# Mutational analysis of an antibody Fv designed against an ANR family regulator

The target was an ANR family transcriptional regulator from Enterobacterales, possibly a single domain of the protein. Its site comprised a loop and an adjoining helical surface.

Target sequence: MSQGMSVKRNVRNIRYYYVAEAAAIAESFGEYERAGKLWLKASRLSRRQINAEWSEHRSQFCHSVLRNGWS

Starting Fv: VH: QVQLVQSGAEVKKPGASVKLSCKASGFPLINLDISWVRQAPGQGLEWMGEIYPKEGIINYAQKFQGRVTITADTSTSTAYMELSSLRSEDTAVYYCARQESLVAGPYPDYTAYWLASWGQGTLVTVSS VL: DIQMTQSPSSLSASVGDKVTITCHASQGIYDRLAWYQQKPGKAPKPLIYAAVIELSGVPSRFSGGGSGADYTLTISSLQPEDFATYYCQQSGGNPLTFGQGTKVEIK

Predicted structure:
């Protein structure tokens, strides 16, 4: 057992970070339908306005790629 | 895309050893993390251990520590699991599976792991 | 070791029913949970990872929920091809451990 001053901190809202990471990975592989859905899910899980706005913008970008056929 | 093809069924006597192979294709084995999982007939899944070939890390479930050896030969794209001192309760289907992970953004202590691609399984029967 | 307990051990349901399977971890695992489907004679197939993320190609009727130590797999409208055994798996601590399984039978 460690007796040091360091204690593992519990991460609040861990789910946002998993979903956002999965969205970024899907986007990096060009899976824009999946990425868009995951970014939207991440935006709904966000507790910080900047993360919600970022995730929503990434979702909108993925949708735009799908609509316009960009590669 | 990763395909894992396992060696054929084995029949062994108690006290013997078995070494199973798992050949990977579609990705270099050096970049694949492999878990070994077994399933006794009509029973659930039991994780045995893992190998991270790139990092050179091998971990075993405590239950199998001392009896199991997991290795990888990147030149033949084949992972191996050897189980010694076999007993009748070791009768099971043995799977290799590609382990994948997802980091929780900036929090690597919260990395999630799962078994994405599974081999077809190898039946090992231990009978006297 | 972190023990994983699934409920129920088995269930029977009709096509179209909503099915919920629960998985309890002996300590908090912070969403480090996966769900698998296994049909007789086949290797398990992953459905969900990180508690709530569906793999590509998994039908939308499958969803994950719960948090902390208690997680759920929900099939919103059971189909004939969903007859299988389902397993949860934690990666919150070593070794990786699985629940004992839930057998879903179609009435």
């Amino acid at each position: 057992m460690s007796q040091g001053m360091s204690v593992k901190r519990n991460v609040r809202n861990i789910r946002y970070y998993y979903v956002a990471e999965a969205a970024a990975i899907a986007e990096s592989f060009g899976e824009y339908e999946r990425a868009g859905k995951l970014w939207l899910k991440a935006s709904r899980l966000s507790r910080r306005q900047i993360n919600a706005e970022w995730s929503e913008h990434r979702s909108q970008f993925c949708h735009s790629v799908l609509r316009n056929g960009w590669s | 895309q990763v395909q894992l093809v396992q060696s054929g069924a084995e029949v062994k006597k108690p006290g013997a050893s078995v070494k199973l192979s798992c050949k990977a294709s579609g990705f270099p084995l050096i970049n694949l993390d492999i878990s070994w999982v077994r399933q006794a007939p009509g029973q659930g899944l039991e994780w045995m251990g893992e190998i991270y070939p790139k990092e050179g890390i091998i971990n075993y479930a405590q239950k199998f520590q001392g009896r199991v050896t997991i290795t990888a030969d990147t030149s033949t794209s084949t992972a191996y699991m050897e189980l010694s001192s076999l007993r009748s309760e070791d009768t099971a289907v043995y799977y290799c599976a590609r382990q994948e992970s997802l980091v929780a953004g900036p929090y690597p202590d919260y990395t999630a792991y799962w078994l994405a691609s599974w081999g077809q399984g190898t039946l090992v029967t231990v009978s006297s | 070791d972190i023990q994983m307990t699934q409920s129920p051990s088995s269930l029977s349901a009709s096509v179209g029913d909503k099915v919920t399977i629960t998985c309890h971890a002996s300590q908090g695992i912070y969403d480090r949970l996966a769900w698998y489907q296994q049909k007789p004679g086949k290797a398990p197939k992953p459905l969900i990872y990180a508690a709530v993320i569906e793999l590509s190609g998994v039908p939308s009727r499958f969803s994950g929920g719960g948090s902390g130590a208690d997680y759920t797999l929900t099939i919103s409208s059971l189909q004939p091809e969903d007859f299988a055994t389902y397993y949860c798996q934690q990666s919150g601590g070593n070794p990786l451990t699985f629940g004992q399984g839930t057998k879903v039978e179609i009435k």

Residues are numbered sequentially along each chain, not by an antibody convention. All structures and binding outcomes were computed rather than measured.

Initially, heavy-chain CDR-H3 lay against target V11, I14, Y17, Y18, E21 and A22. The light chain also met Y18 and made polar contacts with target N10, R15, R34 and K41. Each variant was compared with the best design so far, termed the current lead.

## 1. Heavy-chain Y110W + light-chain D31Y

In this binder, Y110W + D31Y was predicted to reduce binding sharply, and the pair was discarded. Heavy-chain Y110 had rested against target V11 and I14, while light-chain D31 formed a salt bridge with target R15. Added bulk or lost charge could have been responsible, but the variant could not be docked reliably.

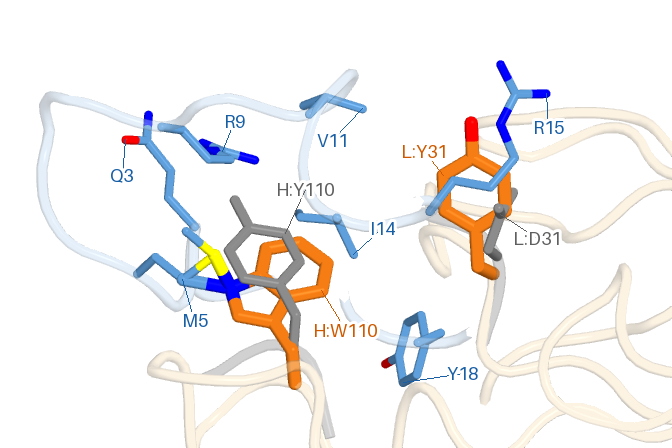
Heavy-chain Y110W + light-chain D31Y near target V11, I14, R15 and Y18, with old side chains gray, new ones orange and target residues blue. In every panel, a dashed line is a polar contact in that particular model; the text counts only contacts that most of the models share.

## 2. Light-chain S56D

One would expect the S56D variant to bind about as tightly as the current lead, which was retained. Serine in CDR-L2 had only grazed target R34. Aspartate lay against it but formed no salt bridge, despite the complementary charge.

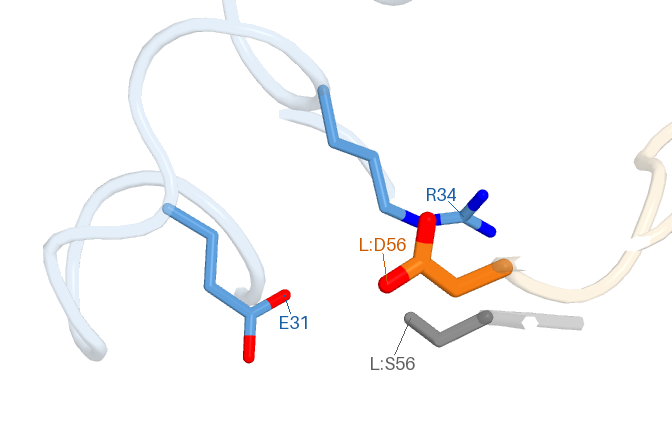
Light-chain S56D with target E31 and R34.

## 3. Heavy-chain Y110F

Engineered into the current lead, Y110F preserved predicted binding and was not adopted. Phenylalanine lost the hydrogen bond to the target R9 backbone but kept the packing against V11 and I14 and the main-chain bond to Y18. Light-chain D31 also packed against target R15. The hydroxyl therefore appeared dispensable.

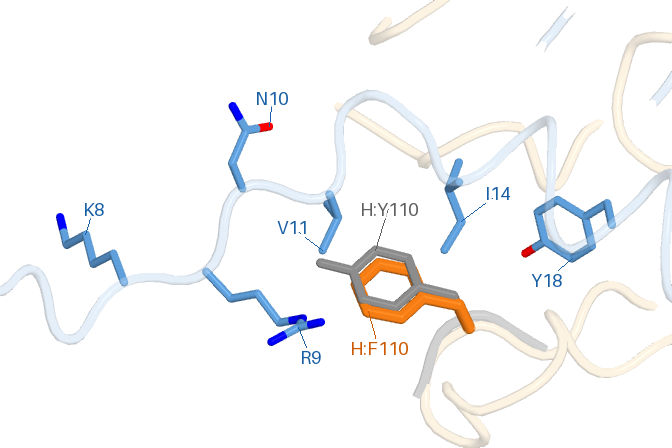
Heavy-chain Y110F with target R9, V11, I14 and Y18.

## 4. Heavy-chain G105Q + D109E

With G105Q + D109E, the binder was expected to bind more tightly, and this variant became the current lead. Glutamine packed against target E21, which glycine had hardly reached. Aspartate had made no stable contact, whereas glutamate, one methylene longer, met target M5 and formed a salt bridge with R9. Heavy-chain A104 and Y107 gained contacts with target Y17 and R9, respectively. Greater reach plausibly helped, although neither mutation was tested alone.

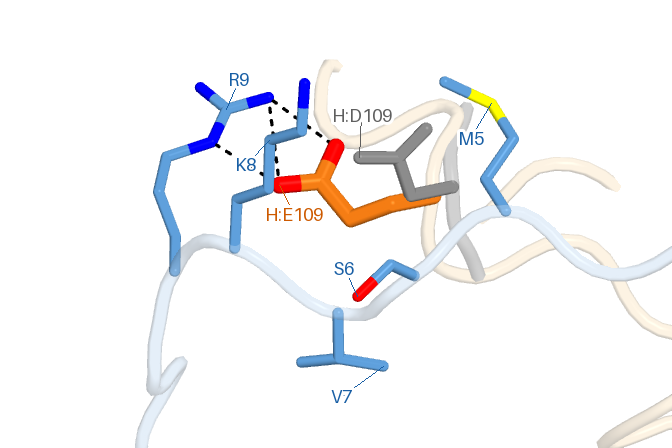
Heavy-chain D109E beside target residues M5 to R9.

## 5. Heavy-chain Y110R + A112G

Swapping in Y110R + A112G left a far weaker predicted binder, which was rejected. Heavy-chain Y110 had covered target V7, V11 and I14, and A112 had contacted target Y18. No trustworthy pose emerged. Arginine may have suited the nonpolar patch poorly, or glycine may have loosened CDR-H3.

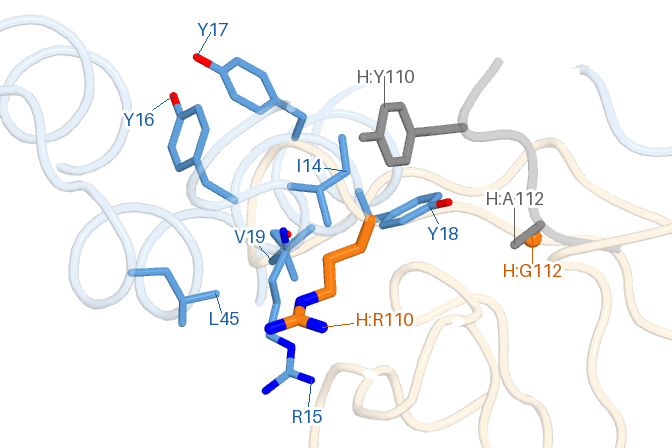
Heavy-chain Y110R + A112G laid onto the earlier design's pose, near target I14, Y17 and Y18.

## 6. Heavy-chain Q105N + A112I

The Q105N + A112I variant was classified as reducing predicted affinity and was set aside. The shorter asparagine largely gave up glutamine's contact with target E21, and heavy-chain A104 lost target Y17. Isoleucine contacted target Y18 as alanine had. Either reduced reach or added bulk may have caused the decline.

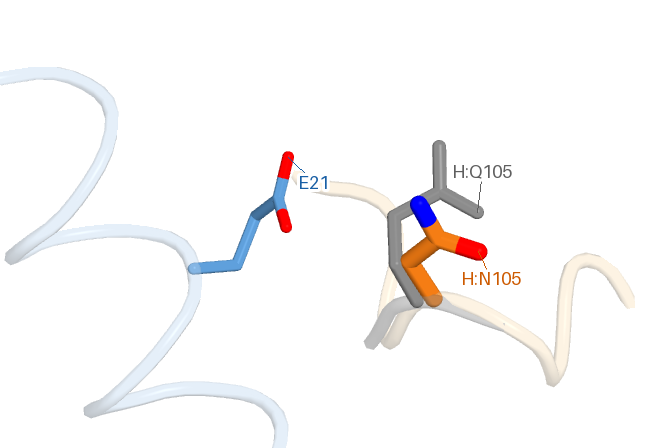
Heavy-chain Q105N with target E21.

## 7. Heavy-chain Y107F + light-chain G93P

In this binder, Y107F + G93P scarcely altered predicted binding, so the current lead stood. Phenylalanine kept tyrosine's contacts with target R9, V11 and Y17, suggesting that the ring sufficed. Proline in CDR-L3 met target G4, which glycine had only brushed, and M5. Light-chain I2 also reached M5, but these additions brought no evident net benefit.

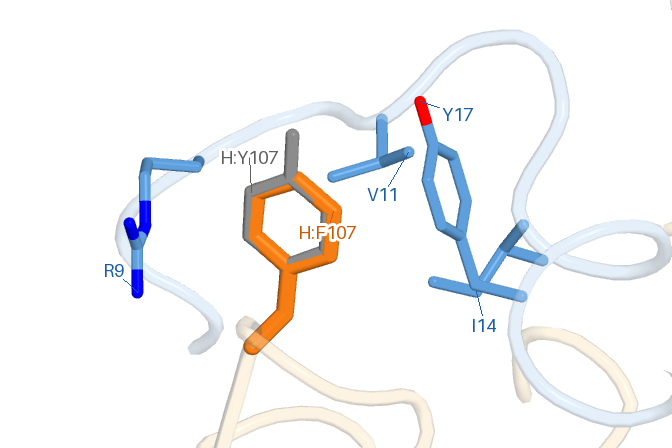
Heavy-chain Y107F with target R9, V11, I14 and Y17.

## 8. Heavy-chain Y107R + light-chain I53V

One would expect the Y107R + I53V variant to bind much more weakly, and it was dropped. Arginine abandoned the ring's contacts with target R9, V11 and Y17, perhaps repelled by R9. The smaller valine kept target V19 and A22 but lost Y18. Heavy-chain E109 and Y110 lost their salt bridge and hydrogen bond to R9, and A104 lost Y17. A new salt bridge from light-chain E54 to target K41 evidently did not compensate.

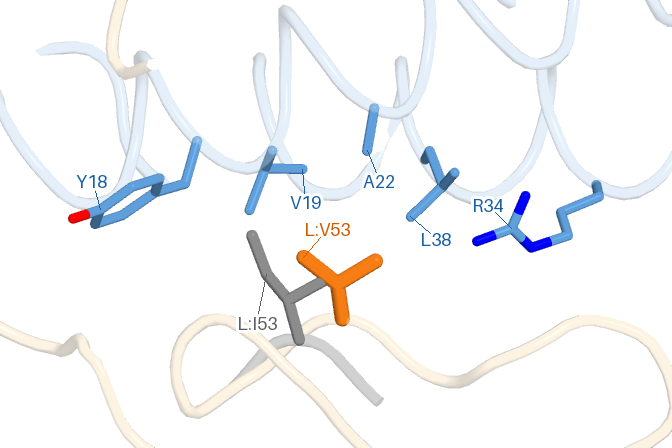
Light-chain I53V with target Y18, V19 and A22.

## 9. Heavy-chain L102V + A112L

Engineered into the current lead, L102V + A112L loosened predicted binding and was not kept. Leucine at 102 had spanned target Y18, E21 and A22, but valine, probably too short, reached only E21. Position 112 still contacted Y18. Heavy-chain P106 and Y113 gained contacts with target R9 and Q3, but A104 lost Y17, Q105 lost E21, and light-chain Y49 lost its hydrogen bond to R34.

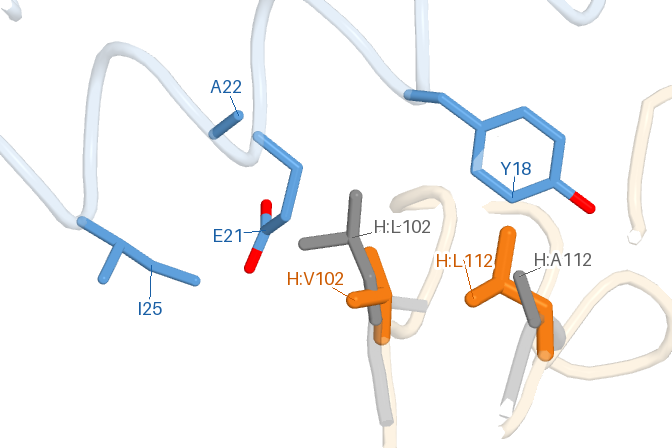
Heavy-chain L102V + A112L with target Y18, E21, A22 and I25.

## 10. Light-chain R32M + N94T

With R32M + N94T, tighter binding was expected, and the variant became the current lead. Direct contacts explained little: position 32 remained marginal, and threonine gave up asparagine's contact with target Q3. Elsewhere, heavy-chain P106 gained a backbone hydrogen bond to target R9, E109 packed against R9, and light-chain Y30 met K8, while heavy-chain Y110 lost its backbone bond to Y18. Removing a positive charge near the basic target loop may have helped, but the mutations were not separated.

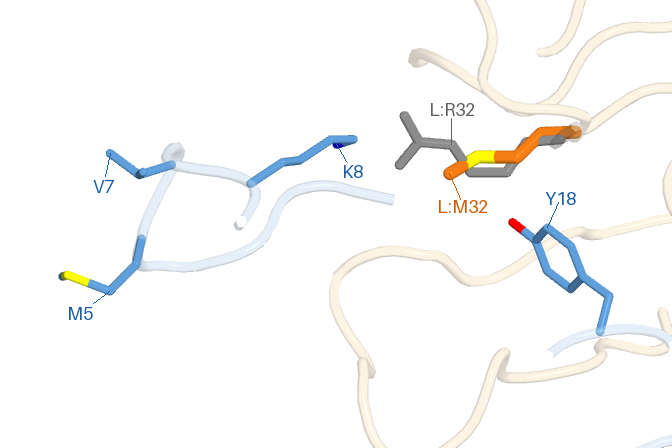
Light-chain R32M with target M5, V7, K8 and Y18.

## 11. Heavy-chain Y52R

Swapping in Y52R gave a stronger predicted binder, which replaced the current lead. The CDR-H2 tyrosine had only skimmed target M1, and arginine made no persistent target contact. Heavy-chain E109 lost its packing against target R9 but kept the salt bridge. The contacts did not account for the gain.

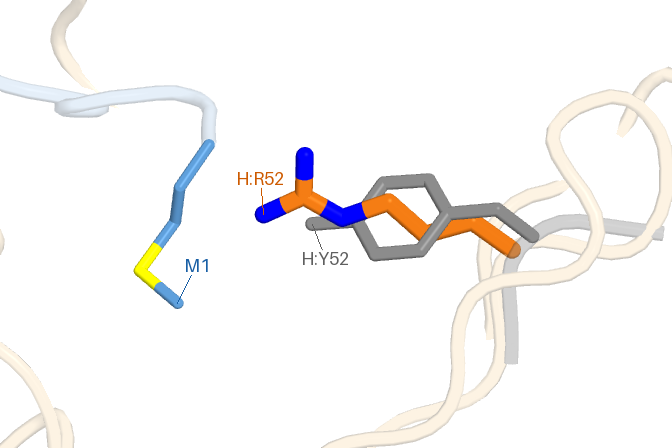
Heavy-chain Y52R with target M1.

## 12. Heavy-chain E109G

E109G was classified as strongly reducing predicted affinity and was rejected. Glutamate had lain against target K8 and held R9 through both a salt bridge and a hydrogen bond to its backbone. Glycine kept none of these, and the pose shifted. Heavy-chain L102 lost target A22 and A104 lost I14 and Y17, although P106 gained Y18. The glutamate thus appeared to anchor CDR-H3, though glycine's flexibility may also have contributed.

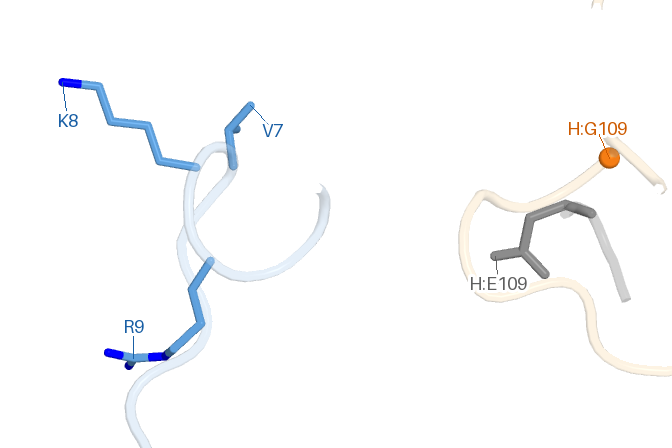
Heavy-chain E109G with target V7, K8 and R9.

## 13. Heavy-chain L102I + Y110F

In this binder, L102I + Y110F left predicted binding essentially unchanged and was not carried forward. Unlike valine, isoleucine retained leucine's contacts with target Y18, E21 and A22. Phenylalanine kept target K8, V11 and I14 and packed against R9 instead of hydrogen bonding to it. Light-chain Y30 and Y49 lost hydrogen bonds to target Y18 and R34 without apparent net cost.

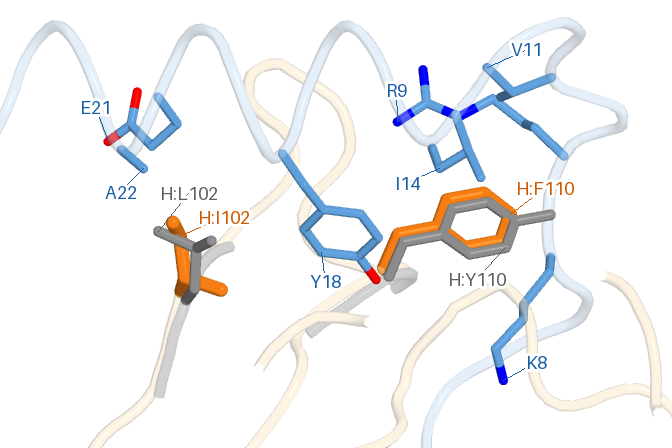
Heavy-chain L102I + Y110F with target R9, V11, I14, Y18, E21 and A22.

## 14. Heavy-chain A104D + light-chain Y30E

One would expect the A104D + Y30E variant to bind far more weakly, and the current lead was retained. Heavy-chain A104 had sat among target I14, Y17 and Y18, while light-chain Y30 contacted target K8 and made a backbone hydrogen bond to Y18. No dependable complex was obtained. Burying aspartate among nonpolar groups was a plausible cause, as was losing the tyrosine ring.

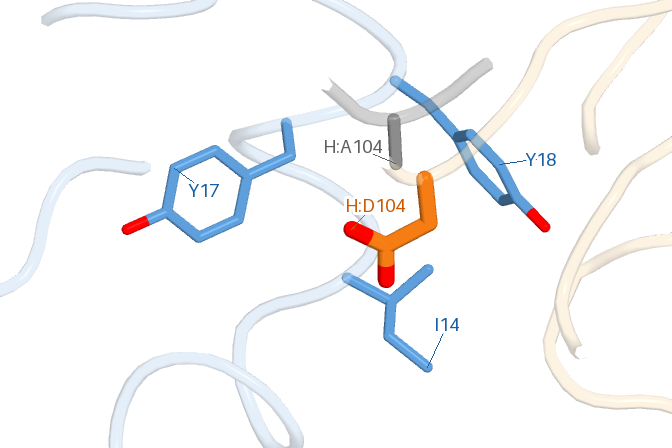
Heavy-chain A104D with target I14, Y17 and Y18.

## 15. Heavy-chain V103N + light-chain S56G

Engineered into the current lead, V103N + S56G preserved predicted binding and was not adopted. Before and after mutation, heavy-chain position 103 only grazed the helix around target E21, and light-chain position 56 only grazed target R34. Both were apparently peripheral.

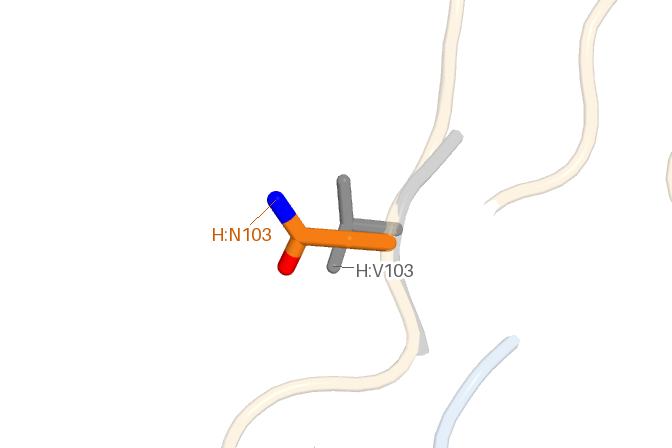
Heavy-chain V103N, with no target residue close enough to be drawn.

## The resulting design and the target's preferences

The best design was variant 11, carrying heavy-chain Y52R + G105Q + D109E and light-chain R32M + N94T. It was predicted to bind far better than the starting Fv, although confidence in its interface was only moderate.

Final Fv: VH: QVQLVQSGAEVKKPGASVKLSCKASGFPLINLDISWVRQAPGQGLEWMGEIRPKEGIINYAQKFQGRVTITADTSTSTAYMELSSLRSEDTAVYYCARQESLVAQPYPEYTAYWLASWGQGTLVTVSS VL: DIQMTQSPSSLSASVGDKVTITCHASQGIYDMLAWYQQKPGKAPKPLIYAAVIELSGVPSRFSGGGSGADYTLTISSLQPEDFATYYCQQSGGTPLTFGQGTKVEIK

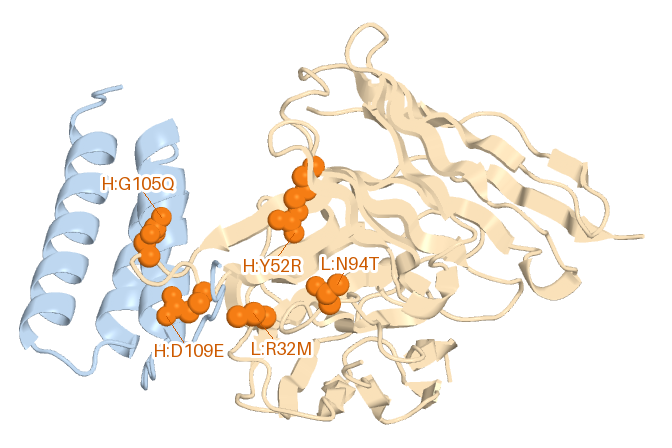
The final complex, with the target pale blue, the binder pale orange and side chains differing from the start shown as orange spheres.

The predictions favored glutamate at heavy-chain 109, long enough to engage target R9, and tyrosine or phenylalanine at 107 and 110, against V11 and its neighbours. Along the helix, they favored leucine or isoleucine at heavy-chain 102, alanine at 104 and 112, and glutamine at 105. Light-chain Y30, D31 and I53 also surrounded target Y18, with D31 pairing with R15. Most of these preferences were inferred from paired mutations. Heavy-chain R52 and the light-chain M32 and T94 pair were favored without a clear structural explanation.

The predictions argued most directly against glycine at heavy-chain 109. With less certainty about individual causes, they also disfavored charges at heavy-chain 104, 107 or 110, tryptophan at 110, shorter side chains at 102 or 105, glycine or bulky residues at 112, and the replacements tested at light-chain 30, 31 and 53.